Review of a minibinder against bacterial flavodoxin

The target is a bacterial flavodoxin, a small electron-transfer protein.

Target sequence: MSKIGIFYATGKGDTQKACEYLASKLTAEILPVKDAGSEDFLKFDLLILASPSYGFGELQKDWEAKLETLKNADLSGKKVAILAVGNQERHPDSFCGGTVEFLPCIKKAKLIGATPNDGYKFDHSQSFINGKFIGLAIDTKGDAAYEAKLDKWAKQLKAEL

The starting binder has 94 residues: MKAIEALKEIVEEAKEKGDKVIIEVNDDPEDLEELEEVFPGVDVDEQDIDEDDPNEITVFIDDPIDDEVYRYTFKVEPDGNMVLIDGRKRKRRR

Backbone model:
Amino acid sequence: MSKIGIFYATGKGDTQKACEYLASKLTAEILPVKDAGSEDFLKFDLLILASPSYGFGELQKDWEAKLETLKNADLSGKKVAILAVGNQERHPDSFCGGTVEFLPCIKKAKLIGATPNDGYKFDHSQSFINGKFIGLAIDTKGDAAYEAKLDKWAKQLKAEL
Amino acid sequence: MKAIEALKEIVEEAKEKGDKVIIEVNDDPEDLEELEEVFPGVDVDEQDIDEDDPNEITVFIDDPIDDEVYRYTFKVEPDGNMVLIDGRKRKRRR
């Protein structure tokens, strides 16, 4: 059975809460990224990288501070999935866009878990490429049913491991 | 207050250059409307910035001429002084 780790950038509860729910569905370990070193990234067969997006499509600051550490970790043979937390009403031009900053840092890993847009309304997202998000995007403020998307995504990730 | 005056200067300079500005605060949502009145045409937003840093203000400036995004994070001290704790820039992403 593959070992799954969720590394989340901390904010006030929403991203952490979503990650705790997802971890219960995947039997995953969970760690705030500010507490993670390269050795922690290397423990798992699947790494789930979770962050809210701020500003013009920026990662949360704890993840920003760890991108170089992630890039220098040898992720060869590993899989990565990306969970983006956003607010389609407040950031319609950059909805869940900050997670594209992960892409240069995970080139040796296999990216899994891309999803189509499912009911969200936004004008632009840097993470929505060729008709799909690079991972899962959820709106914890505007979508009271976001756990259903996490349920579906957990099944998808298990099939793509 | 010192924090609001420093923010006004930053916003004024960005507006003179034609830059877009987003201010993200870790404040009570009810105060967002007051800040929007002080900074007309600026998107002022409360987000999950950091659960442990209630007095942080982050200013994002999108400079289309230089094709850069600037990020300034300030800590507001109890005396109202605003201290820059992080400043960076990156190329705009498409």
């Amino acid at each position: 059975m593959s070992k799954i780790g969720i590394f989340y950038a901390t904010g006030k509860g929403d991203t952490q809460k979503a990650c705790e729910y997802l971890a219960s569905k995947l039997t995953a370990e969970i760690l705030p990224v500010k507490d993670a070193g390269s050795e922690d990234f290397l423990k798992f067969d699947l790494l789930i990288l979770a962050s809210p997006s701020y500003g013009f499509g920026e990662l949360q600051k704890d993840w920003e501070a760890k991108l170089e550490t992630l890039k220098n970790a040898d992720l060869s043979g590993k899989k990565v999935a990306i969970l983006a937390v956003g607010n389609q009403e407040r950031h319609p031009d950059s909805f869940c866009g900050g997670t594209v900053e992960f892409l240069p840092c995970i080139k040796k890993a296999k990216l899994i878990g891309a999803t189509p847009n499912d009911g969200y309304k936004f004008d632009h997202s840097q993470s929505f490429i060729n008709g799909k998000f690079i991972g899962l995007a959820i709106d914890t403020k505007g979508d009271a049913a976001y756990e259903a998307k996490l349920d579906k995504w957990a099944k998808q990730l298990k099939a793509e491991l | 207050m010192k924090a609001i005056e420093a923010l006004k200067e930053i916003v004024e300079e960005a507006k003179e250059k034609g830059d877009k500005v987003i201010i993200e605060v870790n404040d009570d949502p009810e105060d967002l409307e007051e800040l929007e009145e002080v900074f007309p045409g600026v998107d002022v937003d409360e987000q999950d910035i950091d659960e442990d840093d209630p007095n942080e203000i982050t200013v994002f400036i999108d400079d289309p001429i230089d094709d850069e995004v600037y990020r300034y994070t300030f800590k507001v001290e109890p005396d109202g002084n605003m201290v820059l704790i992080d400043g960076r820039k990156r190329k705009r992403r498409r």

The site on the target is mostly loops. It includes a polar stretch from Thr10 to Thr15, the aromatic Tyr54 and Phe56 on either side of Gly55, the Arg90 and His91 pair, and the acidic Glu58, Glu64 and Glu101. All structures and binding changes here are computed, not measured. Each round mutates the parent, meaning the best binder so far.

Round 1. With aspartate 43 to asparagine and glutamine 47 to arginine, the binder is predicted to bind better. Asn43, on strand 2, gains a hydrogen bond to the backbone of target Arg90, where aspartate had no stable contact. Loop residue 47 rests against target Tyr54 before and after. This round cannot divide the credit, and both mutations carry forward.

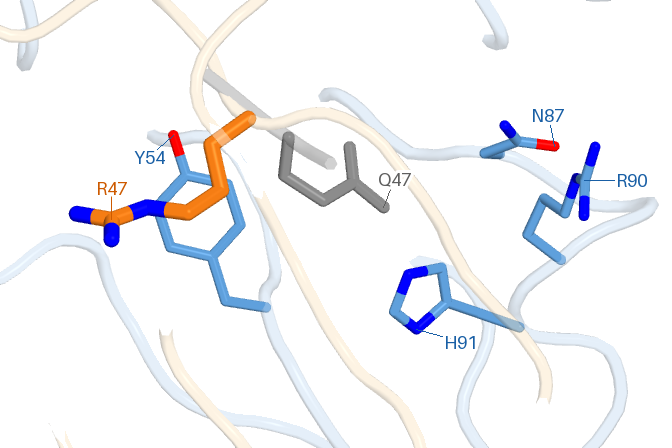
Glutamine 47 to arginine, with the old side chain gray, the new one orange, and target Tyr54, Asn87, Arg90 and His91 blue. Each close-up shows one of several predicted models, with close polar atoms joined by dashes; a bond that most other predictions lack is treated as absent in the text.

Round 2. For arginine 47 to methionine with isoleucine 61 to glutamine, predicted affinity is far lower than the parent's. Met47 still meets target Tyr54, and residue 61 on strand 3 still only grazes target Phe56. Elsewhere, binder arginines lose salt bridges to target Glu58 and Glu64. Either mutation could be responsible, and both are dropped.

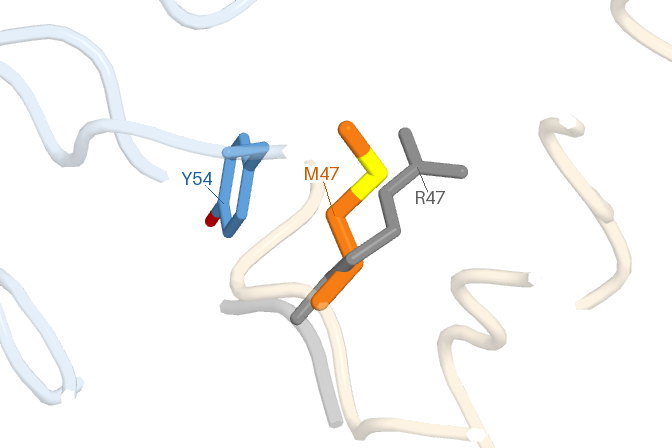
Arginine 47 to methionine, beside target Tyr54.

Round 3. Arginine 90 to leucine, on the binder's strand 5, is expected to lower affinity. The arginine lies against target Glu58, which leucine hardly reaches, and binder Arg88 loses its salt bridges to target Glu58 and Glu64. This acidic patch probably favors a positive partner. The parent stays.

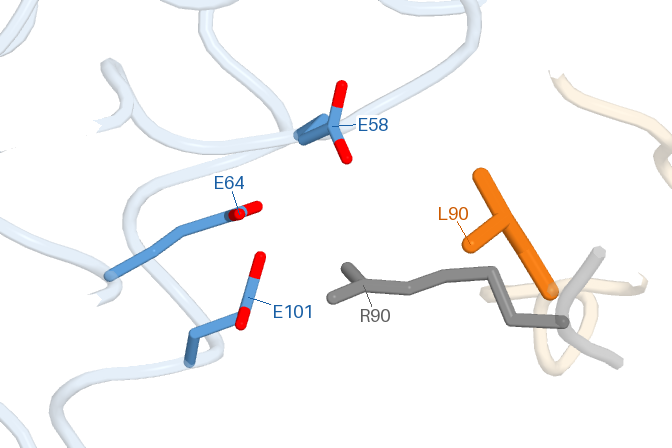
Binder arginine 90 to leucine, with target Glu58, Glu64 and Glu101.

Round 4. With aspartate 45 to glutamate and aspartate 50 to asparagine, modelled binding is weaker. The longer Glu45 keeps the hydrogen bond to target His91 but loses the one to target Asn87, and binder Glu46 parts from target Lys141. Asn50 removes a negative charge near target Asp62, but any relief appears insufficient. Neither is kept.

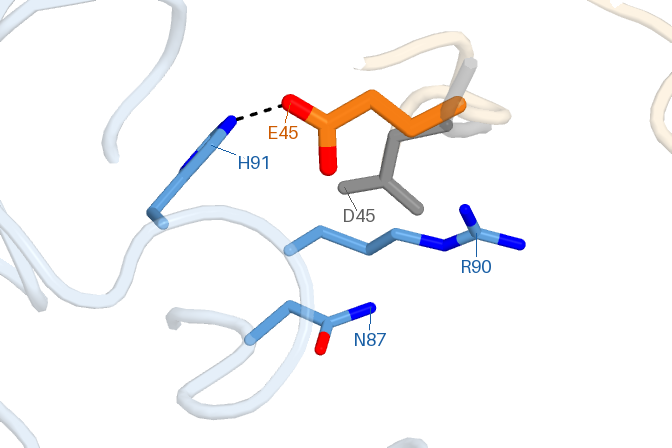
Aspartate 45 to glutamate, with target Asn87, Arg90 and His91.

Round 5. For glutamate 24 to isoleucine with phenylalanine 60 to isoleucine, computed affinity is far lower. In the parent, Glu24 on strand 1 hydrogen-bonds to the target's Gly55 backbone and His91, while Phe60 on strand 3 covers target Tyr54 through Phe56. The variant cannot be placed reliably, so its contacts are unknown, and it is set aside.

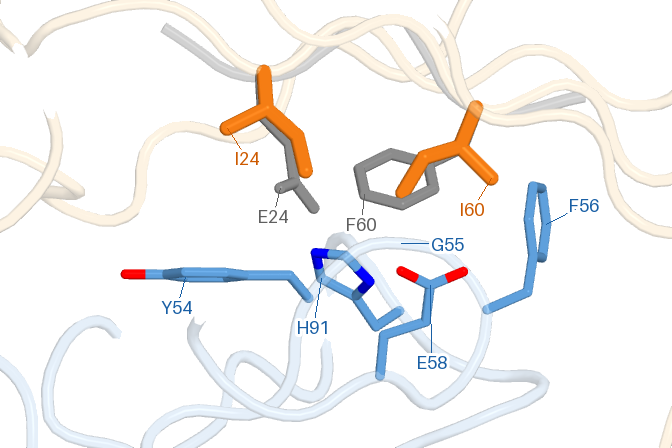
Phenylalanine 60 and glutamate 24, each to isoleucine, overlaid on the parent's pose with target Tyr54, Gly55, Phe56, Glu58 and His91.

Round 6. Aspartate 48 to glutamate with glycine 87 to lysine is expected to raise affinity. Loop residue 48 keeps its hydrogen bonds to the backbone of target Asp14 and Thr15, and now also bonds to target Thr10 and touches Pro52. The extra methylene may seat the carboxylate better among this loop's donors. Lys87, on strand 5, makes no lasting contact but could act indirectly. Both carry forward.

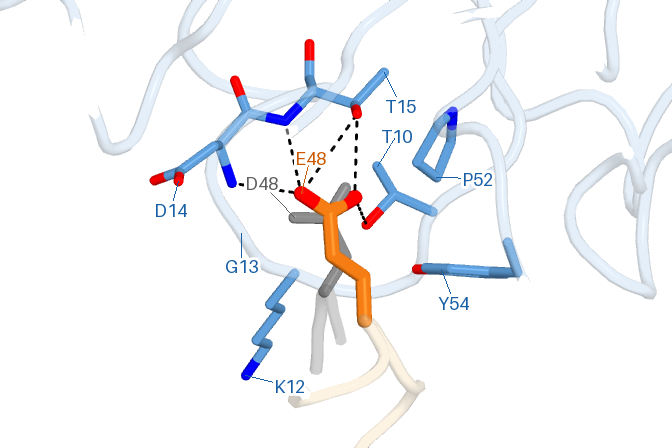
Aspartate 48 to glutamate, with target Thr10, Asp14, Thr15, Pro52 and Tyr54.

Round 7. With asparagine 43 to aspartate and phenylalanine 60 to tyrosine, predicted binding is about the same. Tyr60 adds a hydrogen bond to target Glu58, while Asp43 gives up the bond to the backbone of target Arg90. The effects may cancel, and the parent stays.

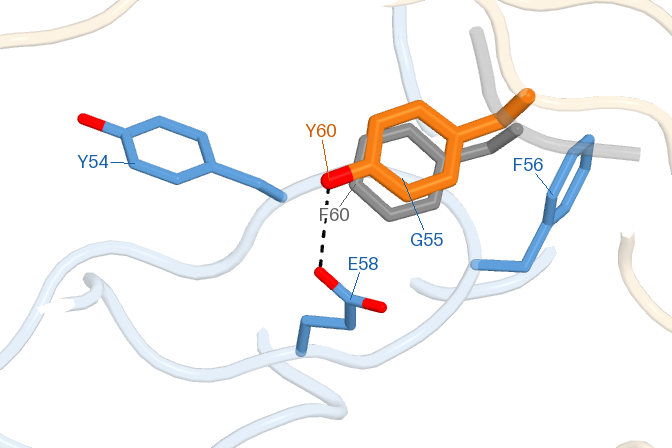
Phenylalanine 60 to tyrosine, with target Tyr54, Gly55, Phe56 and Glu58.

Round 8. For isoleucine 22 to valine with glutamate 48 to proline, predicted affinity falls far below the parent's. Proline has neither a carboxylate nor a backbone NH, and the hydrogen bonds to target Thr10, Asp14, Thr15 and Tyr54 disappear. The smaller Val22, on strand 1, still reaches target Phe56 but not Gly55 or His91. Both losses may matter, and the pair is dropped.

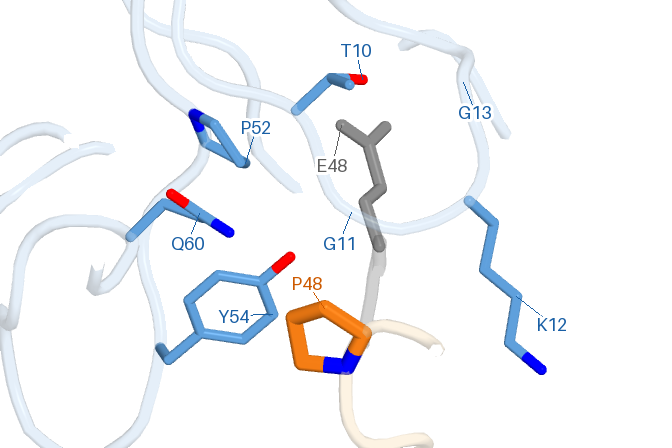
Glutamate 48 to proline, with target Thr10 through Gly13, Pro52 and Tyr54.

Round 9. Asparagine 43 to glutamine is expected to leave affinity about intact. Either amide hydrogen-bonds to the backbone of target Arg90, suggesting that the group matters more than its reach. Asn43 stays.

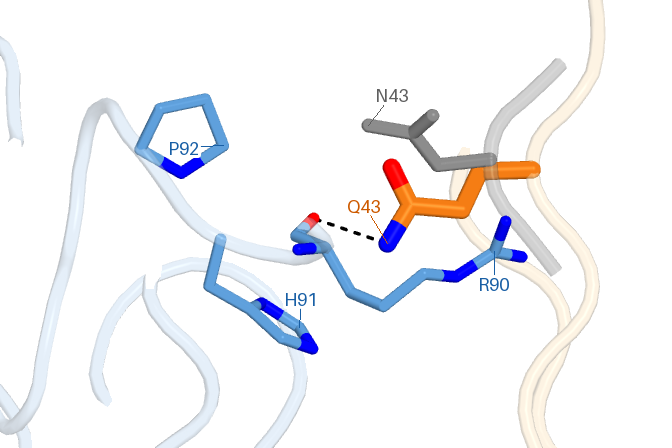
Asparagine 43 to glutamine, with target Arg90, His91 and Pro92.

Round 10. With isoleucine 61 to tryptophan, the binder is predicted to bind far worse. Both residues only brush target Phe56, and binder Asp50 loses a hydrogen bond to the backbone of target Gly11. These contacts hardly explain so large a drop; the bulky ring may disturb the binder's own packing. Ile61 stays.

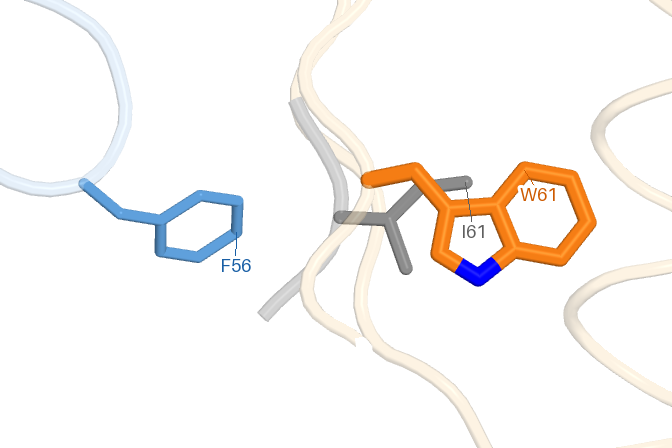
Isoleucine 61 to tryptophan, near target Phe56.

Round 11. For isoleucine 22 to threonine with glutamate 36 to lysine, computed affinity is far lower, and no dependable pose emerges. The parent's Ile22 contacts target Gly55, Phe56 and His91, and its Glu36, on helix 2, pairs with target Arg90. Reduced nonpolar contact and a reversed charge could each hurt. Neither is kept.

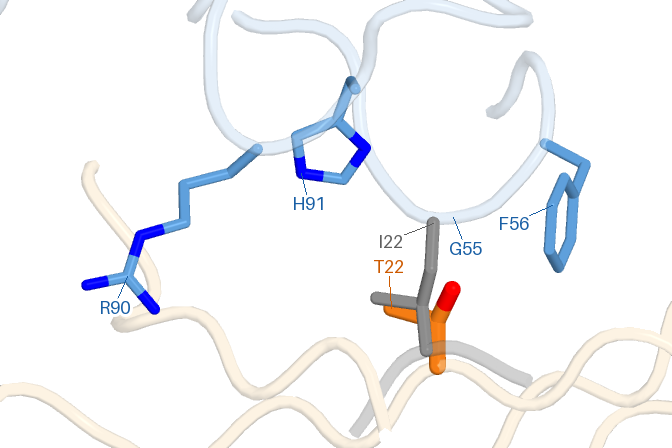
Isoleucine 22 to threonine, overlaid on the parent's pose with target Gly55, Phe56, Arg90 and His91.

Round 12. Phenylalanine 60 to tyrosine, now alone, is expected to raise affinity. The ring leaves target Tyr54 but stays against Gly55, Phe56 and Glu58, and gains a hydrogen bond to that glutamate, a natural partner for a hydroxyl. This suggests that Asp43 masked the benefit in round 7. Tyr60 carries forward.

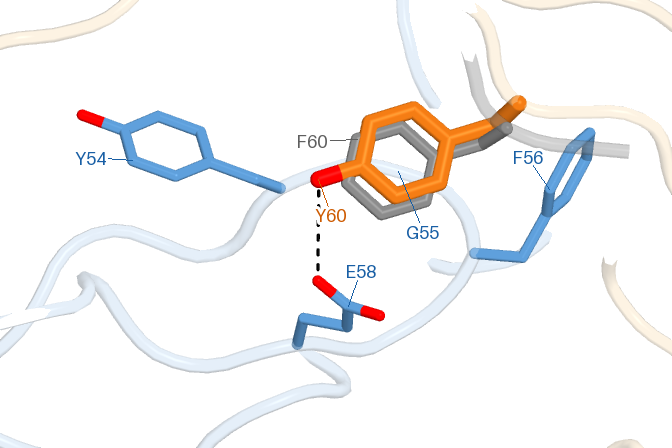
Phenylalanine 60 to tyrosine, beside target Tyr54, Gly55, Phe56 and Glu58.

Round 13. With glutamate 24 to isoleucine, modelled binding is far weaker. Isoleucine scarcely reaches target Tyr54 and Gly55, and its side chain cannot replace the hydrogen bonds to the target's Gly55 backbone and His91. The position appears to need both length and polarity. Glu24 stays.

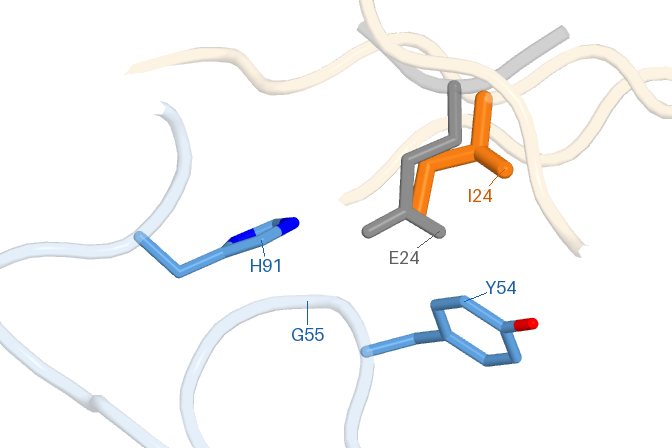
Glutamate 24 to isoleucine, with target Tyr54, Gly55 and His91.

Round 14. For glutamate 24 to lysine with arginine 93 to glutamate, predicted affinity is far lower, and the binder's placement is uncertain. The pair removes the hydrogen-bonding carboxylate of Glu24 and reverses the charge of binder Arg93, which forms a salt bridge with target Glu101 in the parent. The effects cannot be separated, and both mutations are dropped.

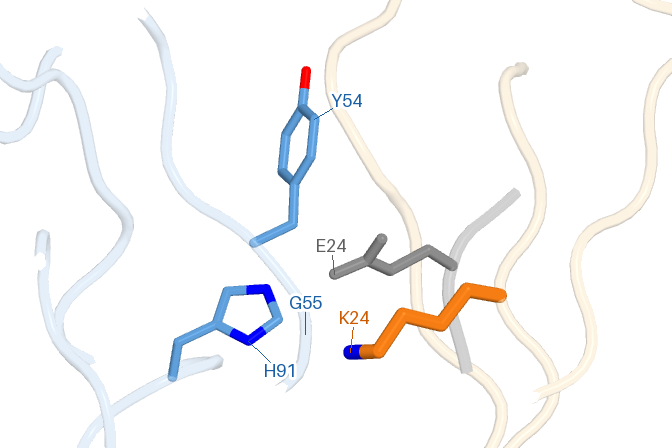
Glutamate 24 to lysine, with target Tyr54, Gly55 and His91.

Round 15. Lysine 20 to glutamine with glutamate 24 to phenylalanine is expected to lower affinity sharply. The parent's Lys20, on strand 1, lies along target Phe56 and pairs with target Asp93. Glutamine lacks that charge, and phenylalanine lacks Glu24's acceptors, though without a trustworthy pose these explanations are tentative. The parent stays.

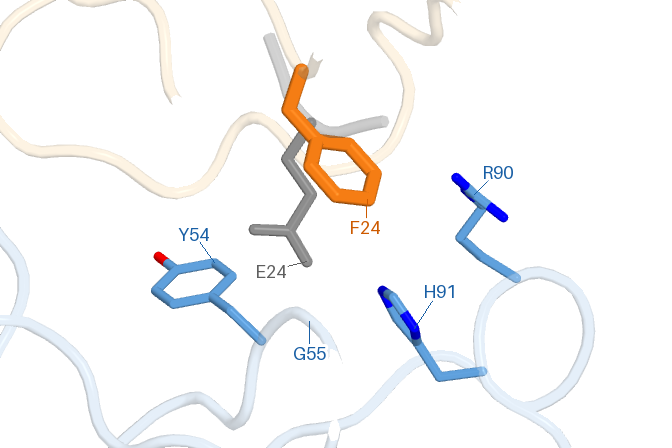
Glutamate 24 to phenylalanine, with target Tyr54, Gly55, Arg90 and His91.

Round 16. With arginine 47 to glutamine, a return to the starting residue, the binder is predicted to bind worse. Contact with target Tyr54 persists, but binder Asp45 loses its hold on target Asn87. Arginine may help position this acidic stretch of the binder, and it is retained.

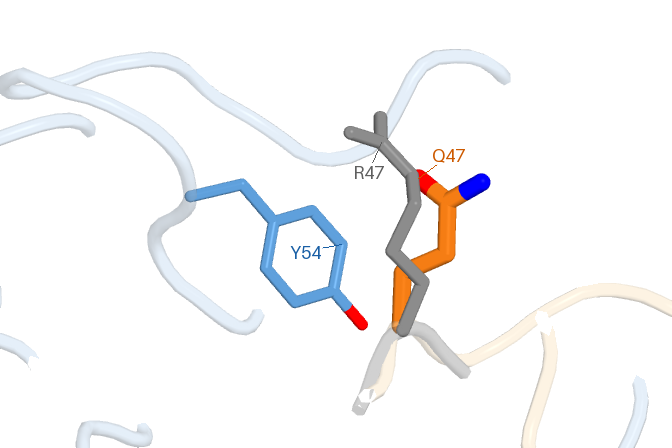
Arginine 47 to glutamine, beside target Tyr54.

Round 17. For glutamate 24 to valine, computed affinity is far below the parent's. Valine only skims target Tyr54 and, like isoleucine, forfeits the hydrogen bonds to target Gly55 and His91. New salt bridges from binder Arg71 and Arg88 to target Glu64 apparently do not compensate. Glu24 stays.

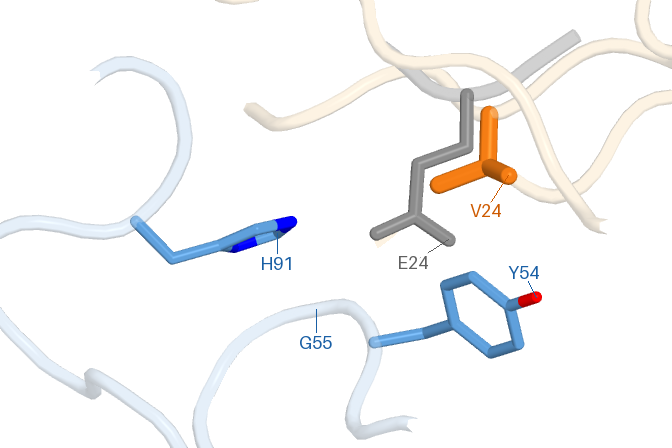
Glutamate 24 to valine, with target Tyr54, Gly55 and His91.

Round 18. Arginine 47 to threonine with valine 69 to aspartate is expected to lower affinity greatly. Thr47 still touches target Tyr54. On strand 4, Asp69 trades nonpolar contact with target Phe56 for a negative charge near target Glu58. Repulsion is plausible, but losing Arg47 may also contribute. Neither is kept.

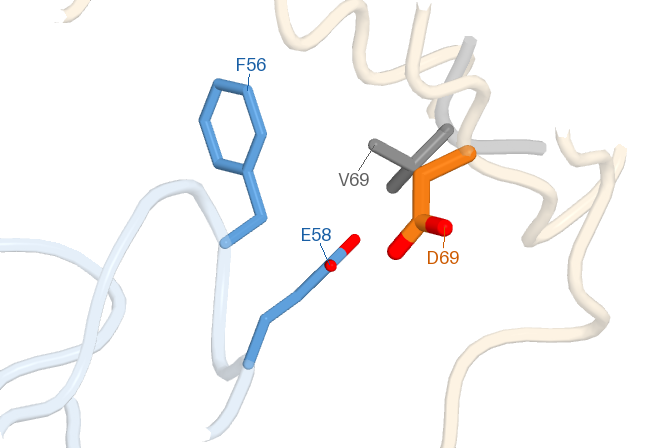
Valine 69 to aspartate, with target Phe56 and Glu58.

The best design comes from round 12 and is predicted to bind far better than the start, with a confidently modelled interface. Its new residues are Asn43, Arg47, Glu48, Tyr60 and Lys87.

Final sequence: MKAIEALKEIVEEAKEKGDKVIIEVNDDPEDLEELEEVFPGVNVDEREIDEDDPNEITVYIDDPIDDEVYRYTFKVEPDGNMVLIDKRKRKRRR

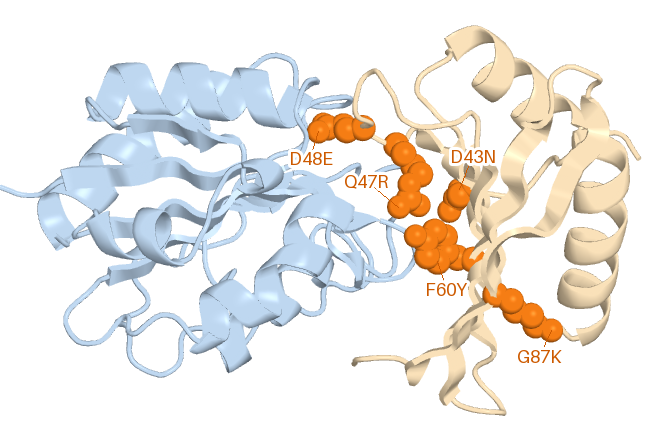
The final complex, with the target pale blue, the binder pale orange and side chains that differ from the start as orange spheres.

The predictions favor a binder that surrounds target Tyr54 through Phe56 with both packing and hydrogen bonds. The clearest preferences, from single mutations, are glutamate at binder position 24 for target Gly55 and His91, tyrosine at 60 for target Glu58, arginine at 47 beside target Tyr54, and arginine at 90 facing the target's acidic patch. Position 43 accepts either amide for the backbone of target Arg90. Paired mutations suggest, less firmly, glutamate at 48 for the target's Thr10 loop and nonpolar residues at 22 and 69 against target Phe56. The predictions disfavor hydrophobic replacements at binder positions 24 and 90, tryptophan at 61 despite its slight contact, and probably proline at 48 or an acid at 69.